Side-chain changes in a minibinder against a DUF309 protein

The target is a DUF309 domain-containing protein from Hyphomicrobiaceae.

Target sequence: MVSFGPEVRKSFPLPVWPHRPGENERPKEDLRSPVSSSLDLQLSSMNWASHDAYLYGFFLYRWGYYWEAHEIWEPVWMQCPPNSIERLLLQAIIQIANAALKESQHKTKAATRLQSIALELLREVIVRRNGACVSDSFLGVELEELEGQLQRVV

Starting binder sequence: SMSKNEALHEALLRLAEKKEEFADYFRMLAQVVDLDSDDDADVEMAYESVESAGERYGGFLRRSAAAIKMLLDGADIDDALDEVDSKSEDDDQ

The predicted pose of the binder on its target:
Amino acid sequence: MVSFGPEVRKSFPLPVWPHRPGENERPKEDLRSPVSSSLDLQLSSMNWASHDAYLYGFFLYRWGYYWEAHEIWEPVWMQCPPNSIERLLLQAIIQIANAALKESQHKTKAATRLQSIALELLREVIVRRNGACVSDSFLGVELEELEGQLQRVV
Amino acid sequence: SMSKNEALHEALLRLAEKKEEFADYFRMLAQVVDLDSDDDADVEMAYESVESAGERYGGFLRRSAAAIKMLLDGADIDDALDEVDSKSEDDDQ
């Protein structure tokens, strides 16, 4: 299991159960309402620590809500400018959540393939960071630590 | 003949070709598809994810969700994707 991302100090609600497509129904509550004010806000180095949708995705992921993490991060991803480093990171972490979903379905080969895709995206993030040392975090993600975790599972 | 997961994978790639500004989203979902699986989990996930995005981004994604639902219901891929391009009375708001 891949563990990564910033500490989430804010208290967020959890849906009554994690959704597993094909296995259960989605809970009725609106997943986006706790973070609706940030869904149209462009994620940046200046605001990530207070970007509620970005942080909520990590909270959801850590509690096993993998489809929900994908759902919350998707609009954050779509607001990132084309070809931005932020967009690459968001794509990588969404695929980590999708890989965790595949693991929950016992689809290990598909999970490993998604983790490989995420690893390639993360490596591009690392390359693009101008002047970065190998231990620098980006948007609260420790890039080299996450790369090491992905490398060990692919 | 196409399995259901082969049809879903192809449909998501073809939707990317039809709407350039959402191509990244459909490419990401196509990567999620497990071509070795024989259950409905990936079709259900794609339907629910694209339907949810359609609530945010307007008619193209809504019609795409309807097309994916048609695959779950057994329609062939060409019929499903024709509904996305249709100028019929389907809503596009």
């Amino acid at each position: 299991m891949v563990s990564f991302g910033p500490e989430v100090r804010k208290s967020f609600p959890l849906p009554v159960w994690p959704h597993r497509p094909g296995e259960n129904e989605r809970p009725k509550e609106d997943l986006r309402s706790p973070v609706s004010s940030s869904l149209d806000l462009q994620l940046s180095s200046m605001n990530w620590a207070s970007h509620d949708a970005y942080l909520y995705g990590f909270f959801l992921y850590r509690w096993g809500y993998y489809w929900e993490a994908h759902e919350i991060w998707e609009p954050v991803w779509m607001q990132c400018p084309p070809n931005s480093i932020e967009r690459l990171l968001l794509q990588a972490i969404i695929q980590i959540a999708n890989a965790a979903l595949k693991e929950s379905q016992h689809k290990t080969k598909a999970a490993t393939r998604l983790q490989s895709i995420a690893l390639e995206l993360l490596r591009e993030v690392i390359v693009r960071r101008n002047g970065a040392c190998v231990s620098d975090s980006f948007l609260g993600v420790e890039l080299e630590e996450l790369e090491g975790q992905l490398q060990r599972v692919v | 003949s196409m399995s259901k997961n082969e049809a879903l994978h192809e449909a998501l790639l073809r939707l990317a070709e039809k709407k350039e500004e959402f191509a990244d989203y459909f490419r990401m979902l196509a990567q999620v598809v497990d071509l070795d699986s024989d259950d409905d989990a990936d079709v259900e996930m794609a339907y629910e994810s694209v339907e949810s995005a359609g609530e945010r981004y307007g008619g193209f994604l809504r019609r795409s969700a309807a097309a994916i639902k048609m695959l779950l219901d057994g329609a062939d891929i060409d019929d499903a994707l024709d509904e996305v391009d249709s100028k019929s009375e389907d809503d596009d708001q």

All structures and binding effects described here are computed rather than measured.

1. The first variant combines D34Q, D42P and Y57F. The binder's loop residue D34 rests against target A110, while in helix 3, D42 forms a salt bridge with target K102 and Y57 hydrogen-bonds to target E74. With these changes, predicted affinity falls sharply, and the starting design remains the running best. No reliable binding arrangement emerges. Proline may distort the helix as well as remove the salt bridge, but its effect is not isolated.

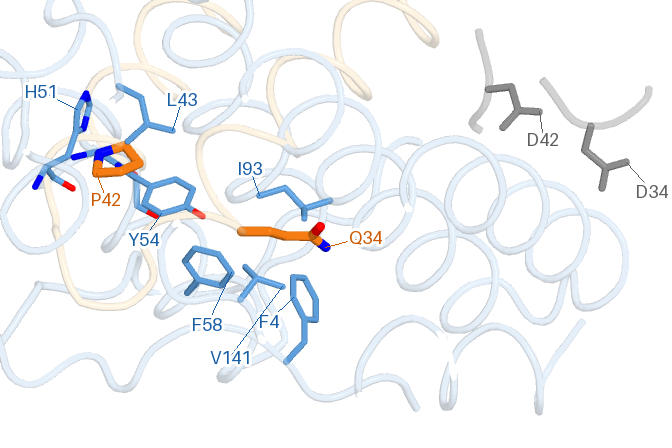
D34Q and D42P, laid onto the earlier design's pose near target F4, L43, Y54 and F58, with old side chains gray, new ones orange and target residues blue. Dashes in these pictures mark polar contacts in a single prediction; some don't hold up in repeat predictions, and the text doesn't count them.

2. D34E alone lengthens the acidic loop residue beside target A110. Modelled binding stays about where it was, and the change is not kept. The glutamate forms salt bridges with target K102 and K107, but binder S37 loses its hydrogen bond to K107 and some packing is lost elsewhere, so the gains and losses may cancel.

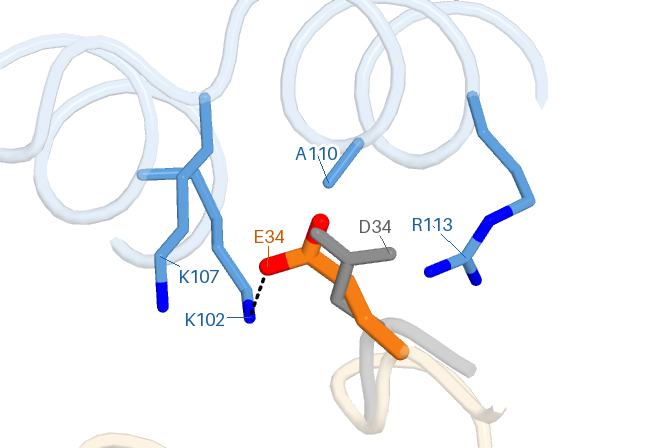
D34E with target K102, K107, A110 and R113.

3. A41L enlarges a helix 3 residue that only grazes target P21, G22, Q105 and K107. Following the change, predicted binding is essentially unaltered, so alanine stays. The leucine lies against target G22, E23 and Q105, a largely polar patch that probably offers little reward for a hydrophobic side chain.

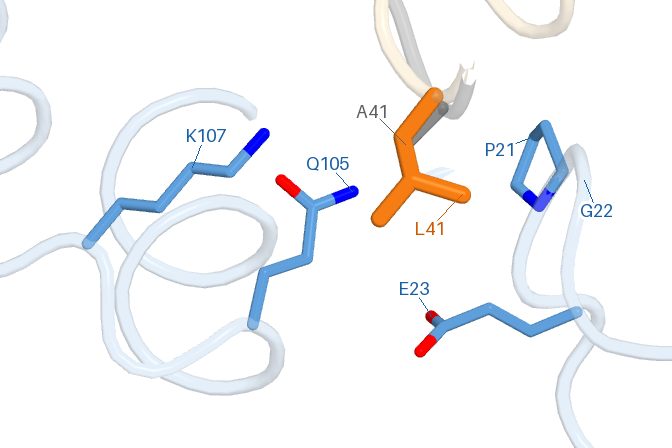
A41L with target P21, G22, E23, Q105 and K107.

4. V32L, D42K and R56N come together. Binder V32, in helix 2, touches target N98 and makes a backbone hydrogen bond with target K102, the salt-bridge partner of binder D42. In helix 3, R56 pairs with target E74 and lies against target R32 and P75. Computed binding strength is far lower than for the running best, and the variant is dropped. It cannot be placed reliably on the target. Repulsion between the new lysine and target K102 is one plausible cause, although either other change could contribute.

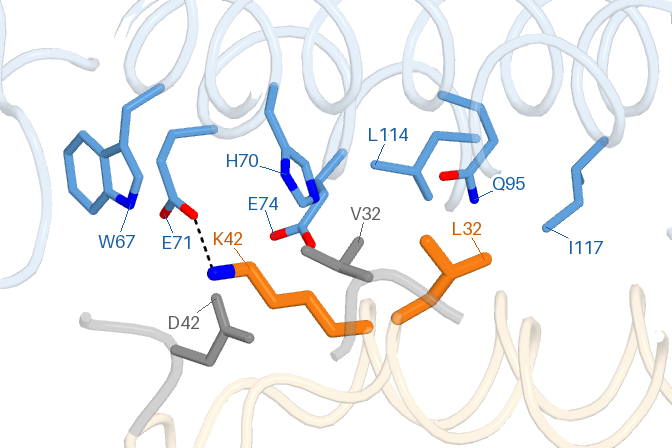
V32L and D42K with target W67, H70, Q95, L114 and I117.

5. This variant carries E21A, D24E and M45F. The loop residue E21 brushes target M78, D24 in helix 2 contacts target W77 and pairs with R87, and M45 in helix 3 sits against target P21, W67 and L101. The complex is predicted to be much more stable, and all three changes enter the running best. A21 now rests on target M78, E24 preserves the aspartate's contacts, and F45 keeps the methionine's partners while adding target H70 and N98. A rigid aromatic ring may fill this partly aromatic pocket better, though the gain cannot be assigned to one change.

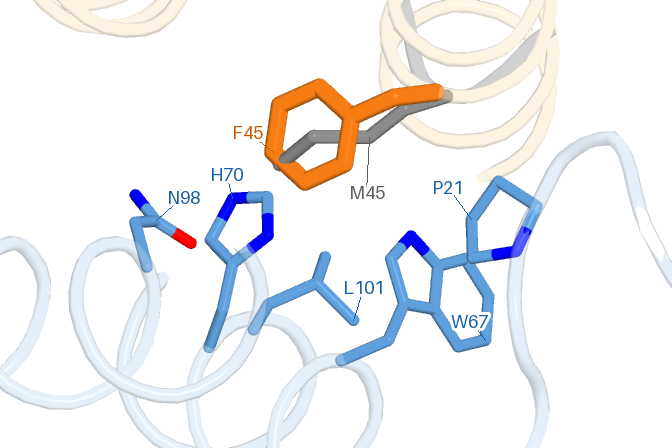
M45F with target P21, W67, H70, N98 and L101.

6. L29F, D34P and R56E alter helix 2, the following loop and helix 3. L29 lies at the fringe of target H70, D34 meets target A110, and R56 now pairs with target D40 while touching P75. Once these changes are made, the binder is expected to grip far more loosely, and none is kept. F29 reaches target E74, P34 still meets A110, and E56 pairs with target R32. Binder M28, however, loses its contact with target Q91 and its backbone hydrogen bond with Q95. A disturbed helix 2 and the lost bridge to D40 may outweigh the new contacts.

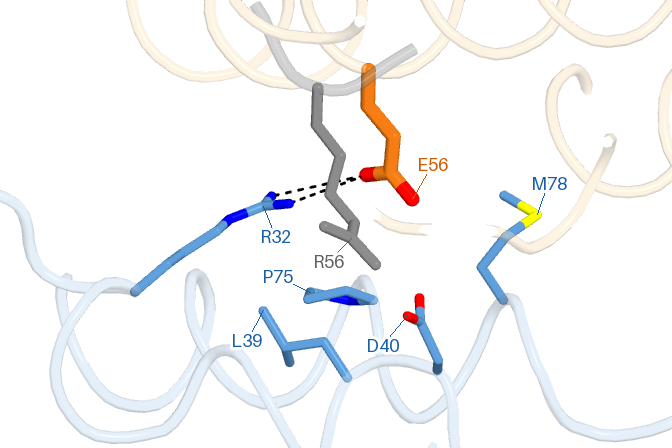
R56E with target R32, L39, D40, P75 and M78.

7. E24Y, Q31W and V33E fall in and just after helix 2. E24 contacts target W77 and R87, Q31 hydrogen-bonds to target Q95 and touches I117, and both Q31 and V33 make backbone hydrogen bonds with target R113. With these substitutions, affinity is predicted to drop steeply, so the running best stands. No dependable model of the complex results. Bulky rings may fit poorly where polar side chains had specific partners, but the individual effects are unresolved.

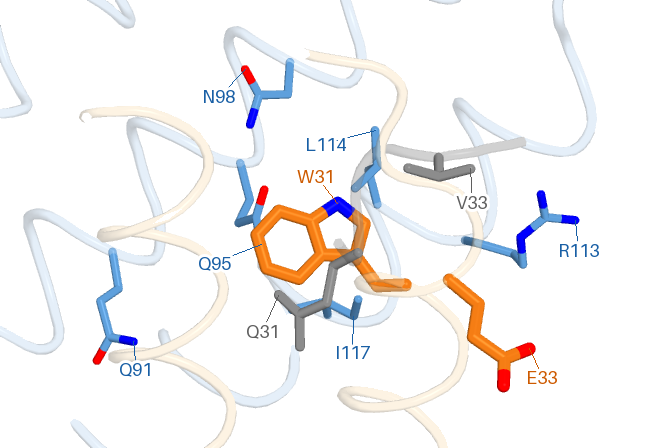
Q31W and V33E with target Q95, N98, R113 and I117.

8. D34N removes the charge from the loop residue next to target A110. Computed binding holds roughly steady, and aspartate is retained. The asparagine only skims the target, binder S37 loses its hydrogen bond to target K107, and binder V32 gains contact with target L114. Together with D34E, this suggests that neither charge nor exact length matters much here.

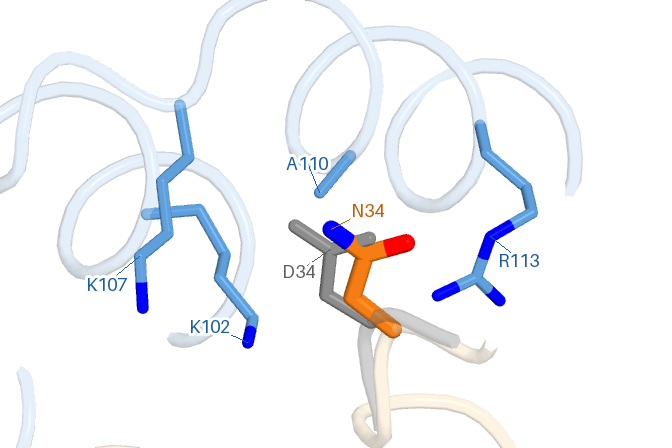
D34N with target K102, K107, A110 and R113.

9. R56Y replaces the helix 3 arginine that bridges to target D40 and touches P75. Following this change, predicted binding is reduced, and arginine stays. The tyrosine lies against target R32, L39 and P75 but cannot form the salt bridge, and binder M28 loses contact with target W77. Added packing apparently does not replace the charge pairing, a reading consistent with the variants containing R56N and R56E.

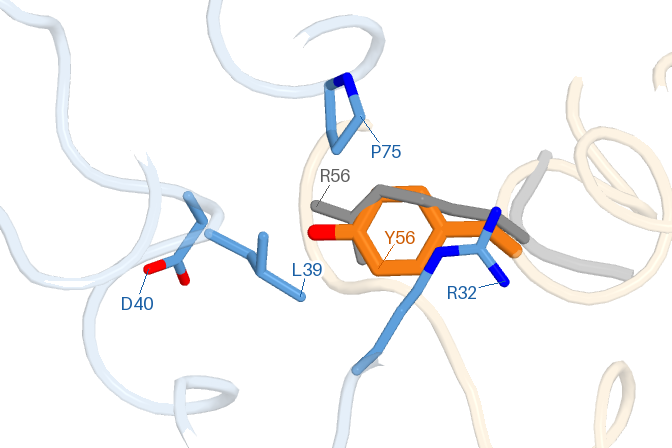
R56Y with target R32, L39, D40 and P75.

10. E44K reverses the charge of a helix 3 residue resting on target P21 and G22. Modelled binding strength seems level with the running best, which is unchanged. The lysine makes only glancing contact with the same uncharged residues, suggesting that this side chain contributes little.

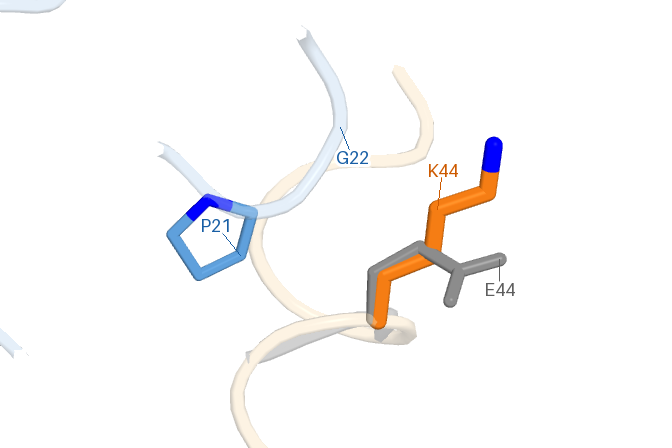
E44K with target P21 and G22.

11. K18W, S52W and D85T span helices 1, 3 and 5. K18 touches target M78, S52 hydrogen-bonds to target R32 and E71, and D85 scarcely reaches target D40 and Q79. The resulting complex is predicted to be less stable, and the changes are discarded. W18 covers target M78 and Q79, W52 spreads over target R26, L31, R32, W67 and E71, and T85 remains marginal. The serine's hydrogen bonds disappear, as does the packing of binder M28 on target W77 and Q91. Bulk among charged residues may be a poor exchange for these interactions.

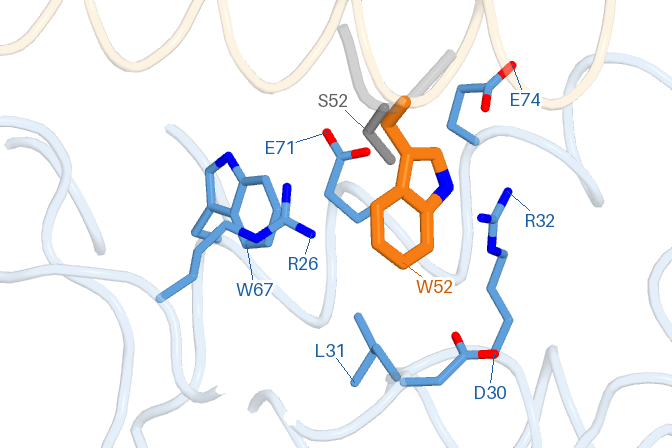
S52W with target R26, L31, R32, W67 and E71.

12. E55R reverses the charge of a helix 3 residue with no persistent target contact. Once it is made, the binder is expected to hold the target more tightly, and the variant becomes the running best. The arginine also lacks a stable partner. Binder E44 gains a hydrogen bond to the backbone of target G22 while other interactions lapse, so the contacts do not explain the gain.

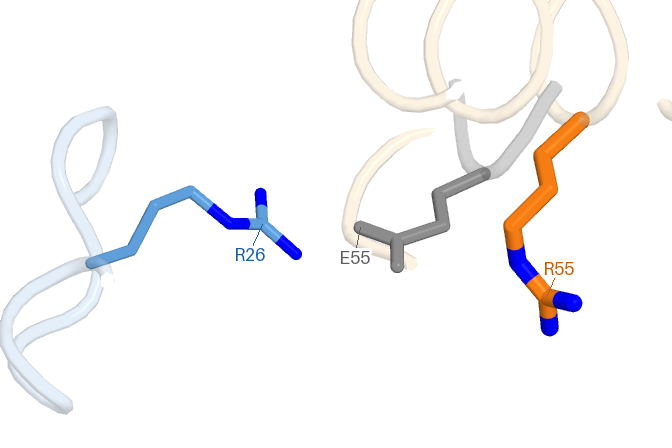
E55R with target R26.

13. S3T, V50T and S52G are applied together. Neither S3, near the binder's N-terminus, nor V50 in helix 3 engages the target consistently, whereas S52 hydrogen-bonds to target E71. With these changes, predicted affinity decreases, and none is carried forward. The new residues make no lasting target contacts, and binder M28 again parts from target W77 and Q91. Glycine removes the hydrogen bond and may loosen the helix. As with S52W, loss of the serine is a plausible but unisolated cause.

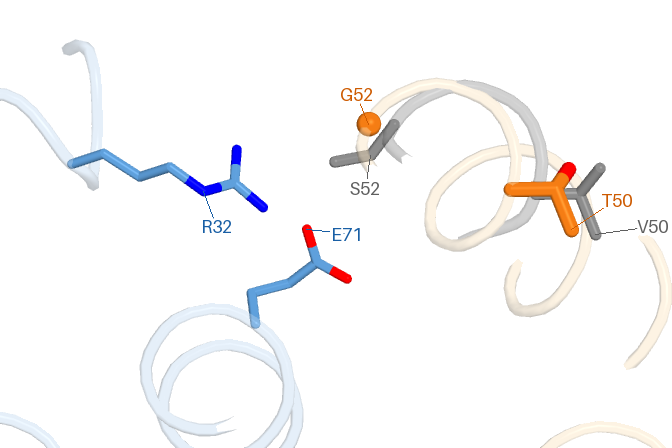
S52G and V50T with target R32 and E71.

14. This variant combines Y25D, A41S and E48D. Y25 in helix 2 lies against target H70, E74 and W77 and hydrogen-bonds to H70. In helix 3, A41 is peripheral, while E48 hydrogen-bonds to target H19 and pairs with R26. Modelled binding goes down, and the variant is set aside. D48 preserves the glutamate's interactions and S41 gains a hydrogen bond to target K107, but D25 loses H70 and puts a negative charge beside target E74. That repulsion and the missing ring are the likeliest explanation.

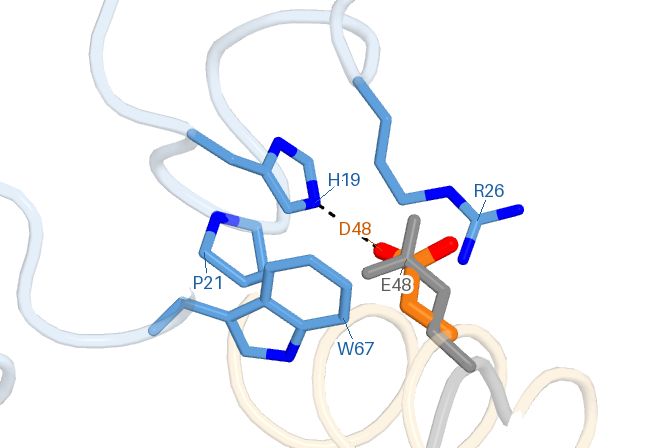
E48D with target H19, P21, R26 and W67.

15. H9R in helix 1 accompanies the loop changes K19D and S86E, all at positions without sustained target contact. Following these changes, predicted binding is greatly enhanced, and all three are kept. The new residues likewise find no steady partners. Elsewhere, binder M28 regains target H70 and binder R56 hydrogen-bonds to the backbone of target L39, while other contacts vanish. These shifts do not clearly account for so large a gain.

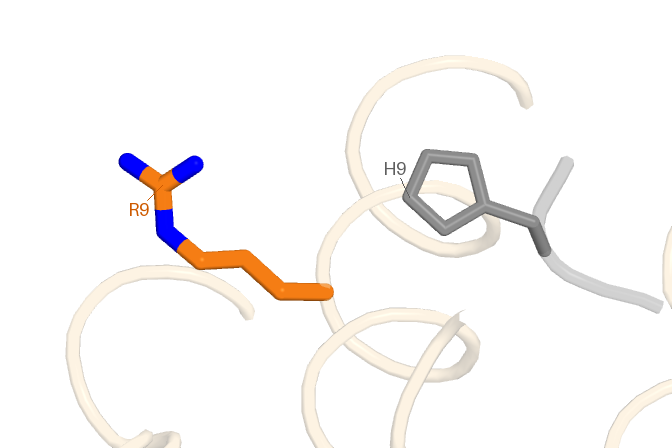
H9R, with the old binder laid onto the new pose and no target residue close enough to draw.

The best design overall carries H9R, K19D, E21A, D24E, M45F, E55R and S86E, and is predicted to bind far more strongly than the starting design.

Final binder sequence: SMSKNEALREALLRLAEKDEAFAEYFRMLAQVVDLDSDDDADVEFAYESVESAGRRYGGFLRRSAAAIKMLLDGADIDDALDEVDEKSEDDDQ

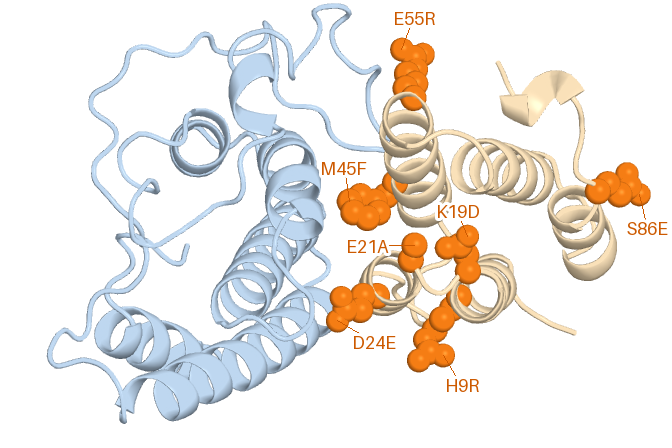
The final complex, with the target pale blue, the binder pale orange and side chains that differ from the start as orange spheres.

The predictions favor a binder whose helices 2 and 3 present a hydrophobic core: aromatic Y25 against target E74 and W77, M28 against target H70, W77 and I94, and F45 among target P21, W67, H70 and L101. Around it they favor complementary charges, with acidic residues at binder positions 24, 42 and 48 facing target R87, K102 and R26, and arginine at 56 facing target D40. Polar Q31 and small S52 supply hydrogen bonds to target Q95 and E71. Most of these preferences rest on modelled contacts or combined changes, although single changes support arginine at 56 and at 55. The benefits of R55 and of the R9, D19 and E86 group have no clear structural explanation.

Binder positions 34, 41 and 44 tolerate the single changes tried, without predicted gain. The predictions disfavor variants with proline or lysine at 42, aspartate at 25, tryptophan or glycine at 52, or large rings at 24 and 31. They also give little reason to add contact area at the expense of an existing salt bridge or hydrogen bond.